# Fitting a helical minibinder to the loops of riboflavin kinase

This site on bacterial riboflavin kinase posed a problem of mixed chemistry. Hydrophobic side chains lay among acidic groups, glutamines and glycine-containing loops, so a binder had to cover nonpolar surface without stranding polar groups away from water. All structures and binding changes described here came from a computational model, and none was measured.

Target sequence: MMAETLAEVEGVVCSGLGEGAQFTQLDWAVNEFRRKLGFAPHPGTFNLQMQGDSWAGLRERLMRDAGVGITPVDGFCAARCFRVTINESVEGAVVFPEVAGYPPDKFEVIAPIPVRQTLGVNDGDRVTVRVLIE

Starting binder, 93 residues: DLKKAVKLLEKMLKRGGKATKEEAEKFLELAKKEKKAYEIFKKALEKGFSPEEIIEILSKSIMLKYYAESGKMSPEQLLEFAGLIIANEIKKQ

The binder initially met the target mainly through helices 5 and 6. Helix 5 faced target E19, F23 and the loops carrying F76 and V99, while helix 6 ran along target L17, Q22, Q25 and L26. Each variant was built from and compared with the reference, meaning the best design up to that point. All substitutions were in the binder.

## Helix 5 and the target's F76 loop

Once Y67E was introduced, the predicted interaction weakened. In the starting design, binder Y67 on helix 5 lay against target F76 and C77 and hydrogen-bonded to the C77 backbone. The glutamate variant could not be placed reliably, and the reference stood. A plausible explanation was the cost of drawing a charge out of water beside a nonpolar patch.

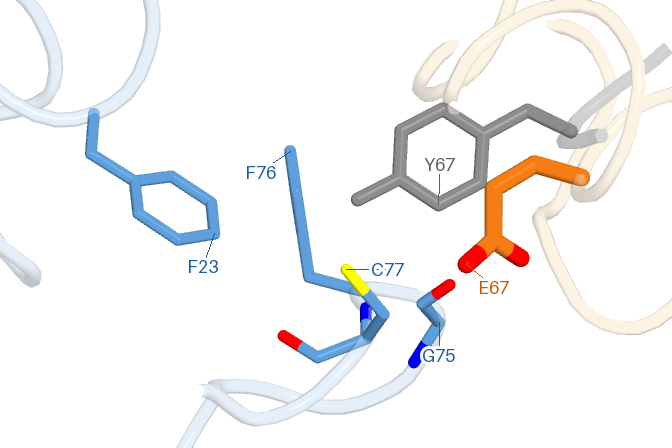
Y67E beside target F23, G75, F76 and C77, with the old side chain gray, the new one orange and target residues blue. In every panel, a dashed line is a polar contact in that particular model; only those that persist from model to model count as bonds in the text.

Given Y67A, the model expected improved binding, and this variant became the reference. Alanine gave up the tyrosine's hydrogen bond and only grazed target G75 and F76, but its neighbors gained contacts: binder I62 with target V99, binder M63 with target C77, and binder Y66 with target F76. Binder I62 also left target P103. Removing the ring without adding charge may have let the helix settle more closely.

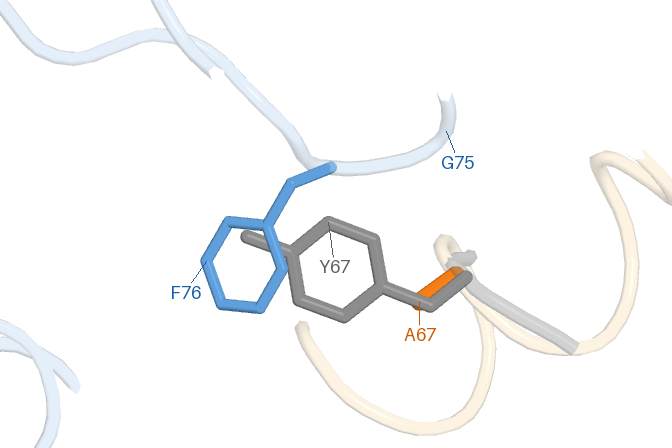
Y67A near target G75 and F76, with the old binder laid onto the new pose.

Relative to the reference, M63R was predicted to strongly disfavor complex formation. Binder M63 had nestled among target E19, F23, F76, C77 and P97, its backbone hydrogen-bonded to E19. Arginine left the binding geometry uncertain, so methionine stayed. Even with an acid nearby, this largely hydrophobic recess probably could not accommodate a bulky, charged guanidinium group.

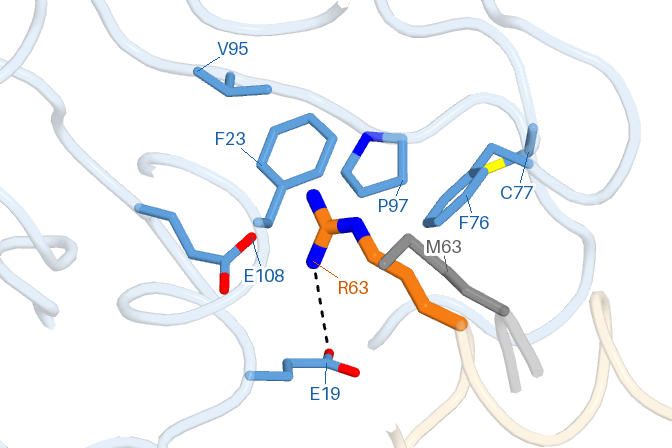
M63R among target E19, F23, F76, C77, V95, P97 and E108.

## Helix 1, away from the interface

The E10I variant looked like a worse binder than the reference in the model and was dropped. Neither glutamate nor isoleucine at this helix 1 position kept a consistent contact with the target, so the contacts did not explain the loss.

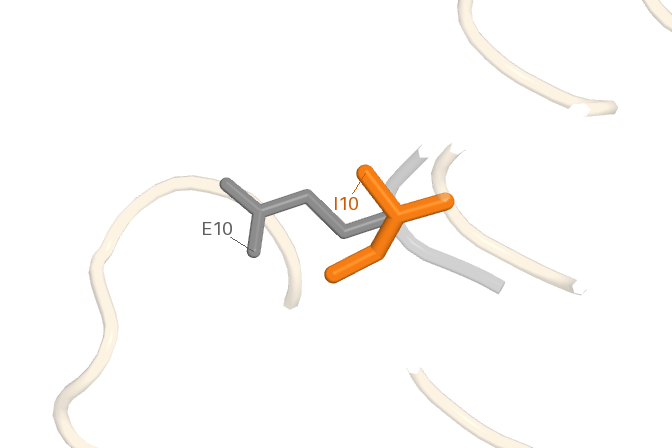
E10I in the binder, with no target residue close enough to be drawn.

## Helices 5 and 6 opposite target V99 and Q25

For I62M+N88W, the prediction was an improvement, and both substitutions were carried forward. Binder M62 on helix 5 kept isoleucine's backbone hydrogen bond to target E19 and its packing against target E19, V99, G101 and Y102. On helix 6, binder N88 had touched target L17 and hydrogen-bonded to Q25, whereas the broad tryptophan ring covered target A21, Q25, P43 and G44.

Elsewhere, binder S61 gained a hydrogen bond to target Q22, while binder S70, K72 and F81 lost contact with target G75, D74 and Q22, respectively. Because the substitutions arrived together, neither could be given the credit.

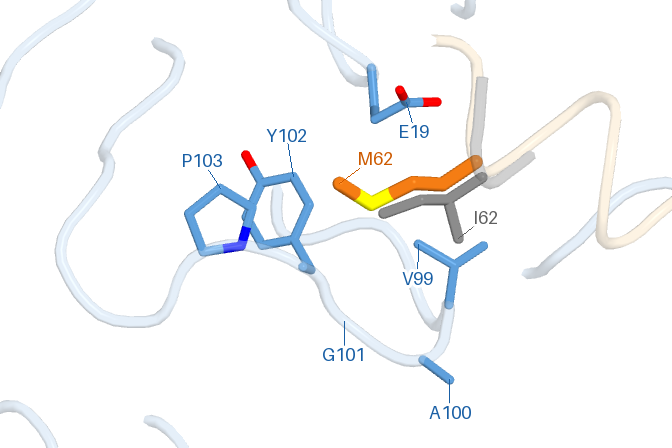
I62M beside target E19 and the loop from V99 to P103.

The predicted binding call for M62P was a large loss, and methionine was retained. Proline still touched target E19 and V99 but lost target G101 and Y102, along with the backbone hydrogen bond to E19. Binder S61 and M63 also parted from target Q22. Proline has no backbone NH to donate and little reach, and both features probably contributed.

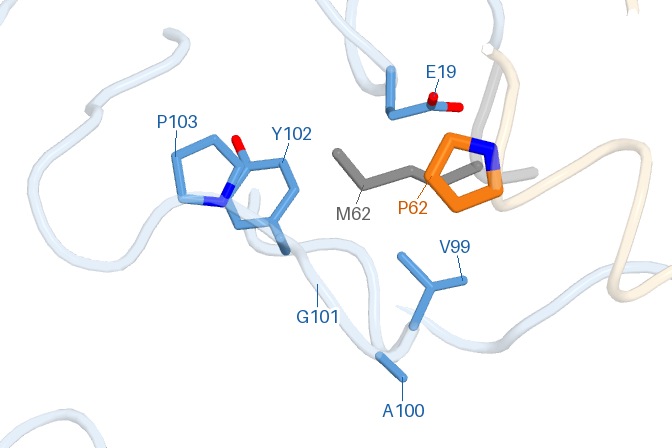
M62P with target E19, V99, G101 and Y102 among the residues drawn.

Once Y66F was introduced, the modelled interaction weakened sharply. Binder Y66 on helix 5 had rested against target F76, C77 and V99, but no dependable arrangement emerged with phenylalanine, so tyrosine stayed. The two differ only by a hydroxyl, which suggested that this group mattered, although no hydrogen bond to the target had been identified to explain why.

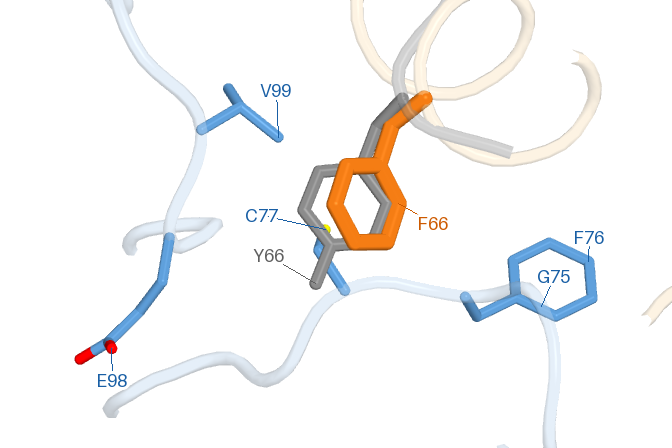
Y66F near target G75, F76, C77, E98 and V99.

## The C-terminal part of helix 6

Given W88S, the model expected essentially unaltered binding, and the reference kept tryptophan. Serine replaced the ring's broad packing with a hydrogen bond to target Q25, while binder K92 gained contact with target L17. These interactions may have offset the lost surface. The result also cautioned against attributing the earlier paired gain to tryptophan's size.

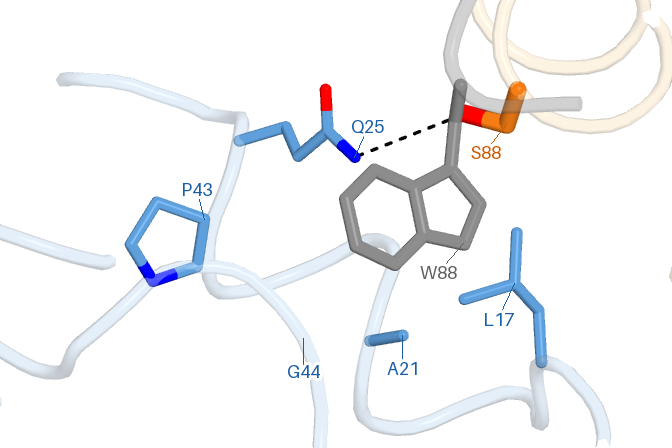
W88S beside target L17, A21, Q25, P43 and G44.

Relative to the reference, K92Q seemed in the model to favor complex formation, and it was adopted. Lysine had only skimmed target G16 and L17, and glutamine merely brushed L17. Binder M63 also lost its contact with target Q22. The substitution removed a positive charge at the rim, but these small contact changes did not account for the gain.

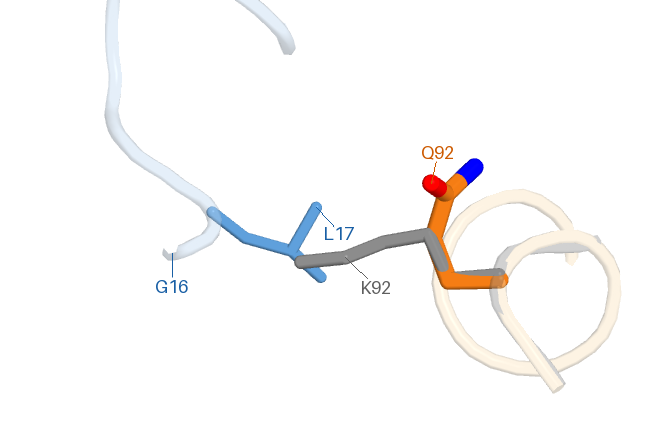
K92Q next to target G16 and L17.

## Along the target from L17 to L26

The M63L+L84G variant looked like a far worse binder in the model and was set aside. Binder L63 kept methionine's contacts with target E19 and F23 but exchanged target C77 for P97. On helix 6, binder L84 had leaned on target Q25, whereas glycine scarcely reached target Q22. Binder S61 lost its hydrogen bond to target Q22, and binder M62 and M73 lost packing against target E19 and D74, respectively.

Branched leucine might have fitted the recess poorly, and glycine both removes packing surface and tends to destabilize helices. The pairing left these possibilities unresolved.

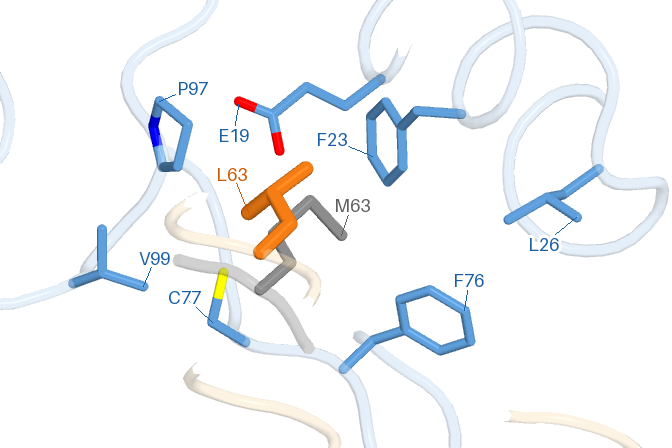
M63L among target E19, F23, L26, F76, C77, P97 and V99.

For E89W+Q92N, the prediction was a major setback. Binder E89 on helix 6 had lain against target L17, which binder Q92 touched only lightly. The variant had no trustworthy placement, and neither substitution was kept. Tryptophan's bulk, the lost negative charge or asparagine's shorter reach could each have played a part.

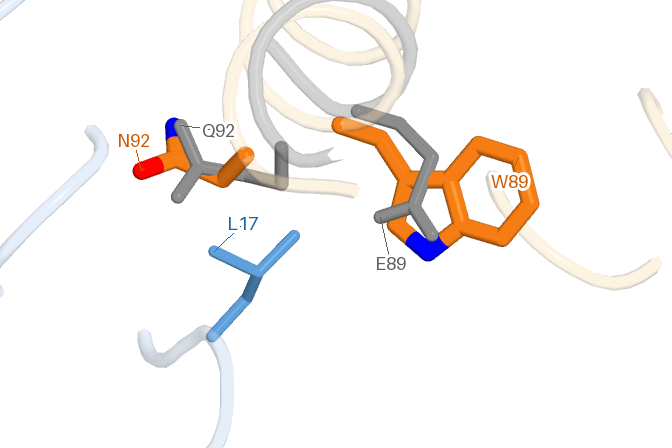
E89W+Q92N near target L17, with the variant laid onto the earlier design's pose.

The computed binding call for E89Q was a large loss, so glutamate remained. Glutamine preserves roughly the shape that had fitted against target L17, yet the complex could no longer be modelled with confidence. Contact with a leucine did not explain a preference for charge. The carboxylate may instead have supported the binder's own structure or its overall electrostatics.

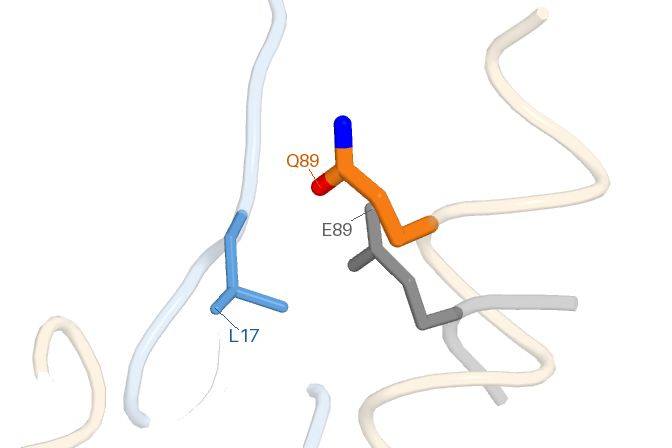
E89Q beside target L17.

Once L84V was introduced, the predicted interaction strengthened, giving a new reference. Valine kept leucine's contact with target Q25 and added target L26, while binder M63 regained target Q22. A shorter side chain thus touched more of the target, perhaps because it let the opposing helices sit more snugly while still supplying the nonpolar surface that glycine lacked.

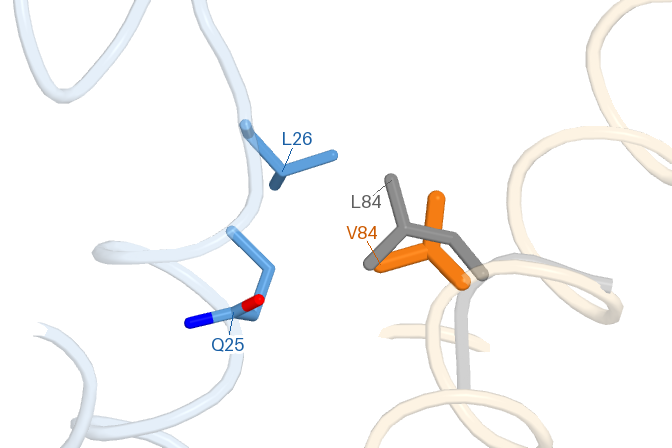
L84V against target Q25 and L26.

Given F81I, the model expected greatly diminished binding. Binder F81 on helix 6 had bridged target L26 and F76, and with isoleucine the binder found no well-defined position. Phenylalanine was retained. Hydrophobicity alone appeared insufficient here, possibly because spanning those residues required the length and flat face of an aromatic ring.

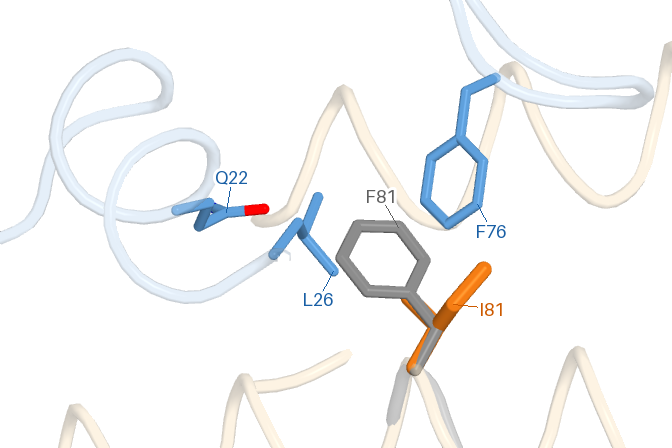
F81I near target Q22, L26 and F76, with the variant laid onto the earlier design's pose.

## The connecting loop, the rim and helix 2

Relative to the reference, M73V+E89Q was predicted to disfavor complex formation and was not kept. In the loop between helices 5 and 6, binder V73 preserved methionine's contacts with target G75 and F76. Binder Q89 pressed against target L17, which E89 only grazed in this reference. Binder A67 gained packing with target F76, binder S70 a hydrogen bond to the target G75 backbone, and binder K72 a salt bridge with target D74.

These added contacts did not explain the poorer outcome. E89Q had been unfavorable alone, but on an earlier reference, so the effect of M73V remained unknown.

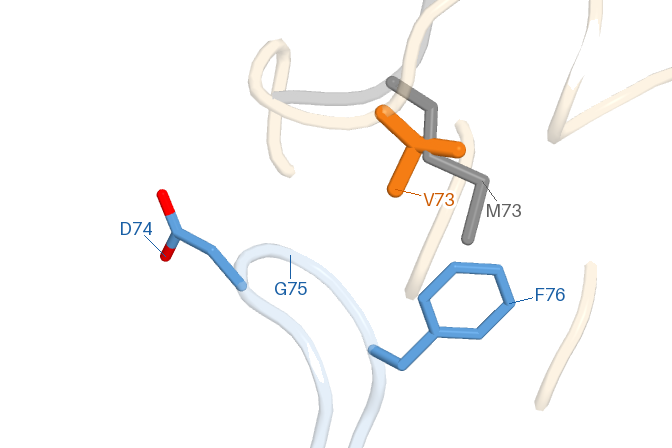
M73V beside target D74, G75 and F76.

The L28I variant looked like neither a better nor a worse binder in the model, and leucine stayed. Neither residue made lasting contact with the target from helix 2, consistent with a conservative exchange outside the interface.

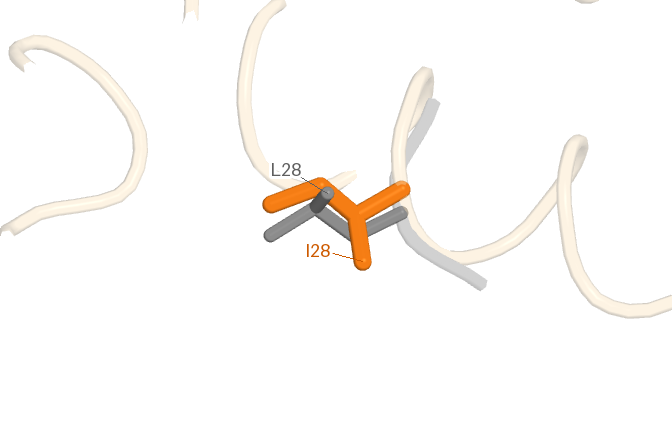
L28I in the binder, with no target residue near enough to be drawn.

## Helix 5 against target G101 and Y102

For M62V, the prediction was a major setback, and the reference stood. Valine still met target E19 and V99 but, like proline, lost target G101, Y102 and the backbone hydrogen bond to E19. Isoleucine, also branched at its beta carbon, had made all those contacts in an earlier reference, so insufficient length seemed a likelier cause than branching.

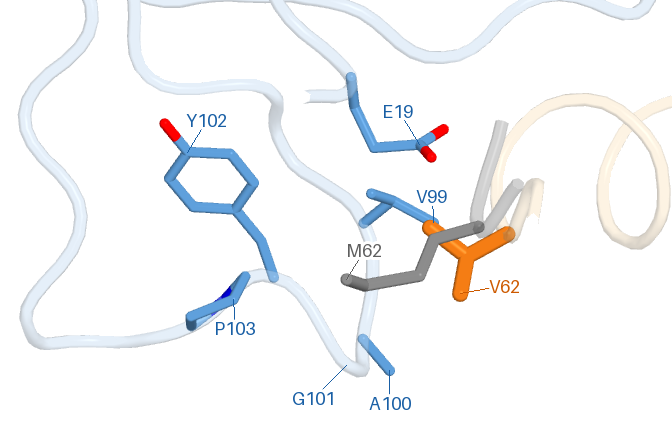
M62V beside target E19 and the loop from V99 to P103.

## The whole interface

The best design carried I62M+Y67A+L84V+N88W+K92Q. It was predicted to bind far better than the starting design, and its interface was modelled with confidence.

Final sequence: DLKKAVKLLEKMLKRGGKATKEEAEKFLELAKKEKKAYEIFKKALEKGFSPEEIIEILSKSMMLKYAAESGKMSPEQLLEFAGVIIAWEIKQQ

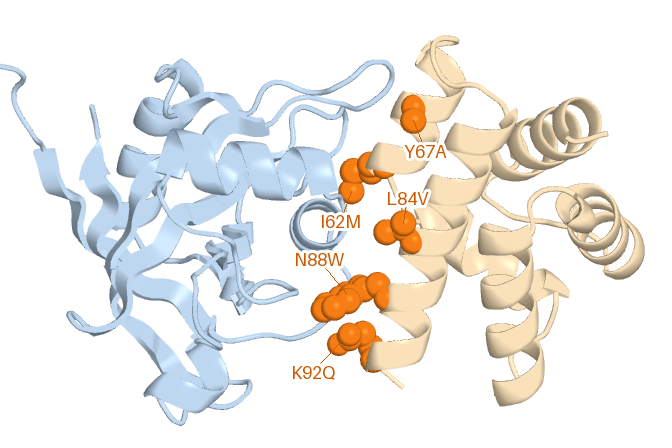
The final complex, with the target pale blue, the binder pale orange and side chains that differ from the start as orange spheres.

On binder helix 5, the predictions favored a residue at 62 that could hydrogen-bond through its backbone to target E19 and reach target G101 and Y102, as methionine did. They also favored flexible, nonpolar methionine at 63 against target F23 and C77, tyrosine at 66 between target F76 and V99, and small, uncharged alanine at 67.

On binder helix 6, they favored phenylalanine at 81 bridging target L26 and F76, and compact valine at 84 against target Q25 and L26. Binder position 88 accepted either broad packing or a hydrogen bond to target Q25. Glutamate at 89 and glutamine at 92 were preferred for reasons the contacts left open.

The predictions argued against arginine at binder position 63, glutamate at 67, proline or valine at 62, and the seemingly mild Y66F, F81I and E89Q. Overall, they favored a binder that kept its long and aromatic anchors while carrying smaller nonpolar side chains beside them.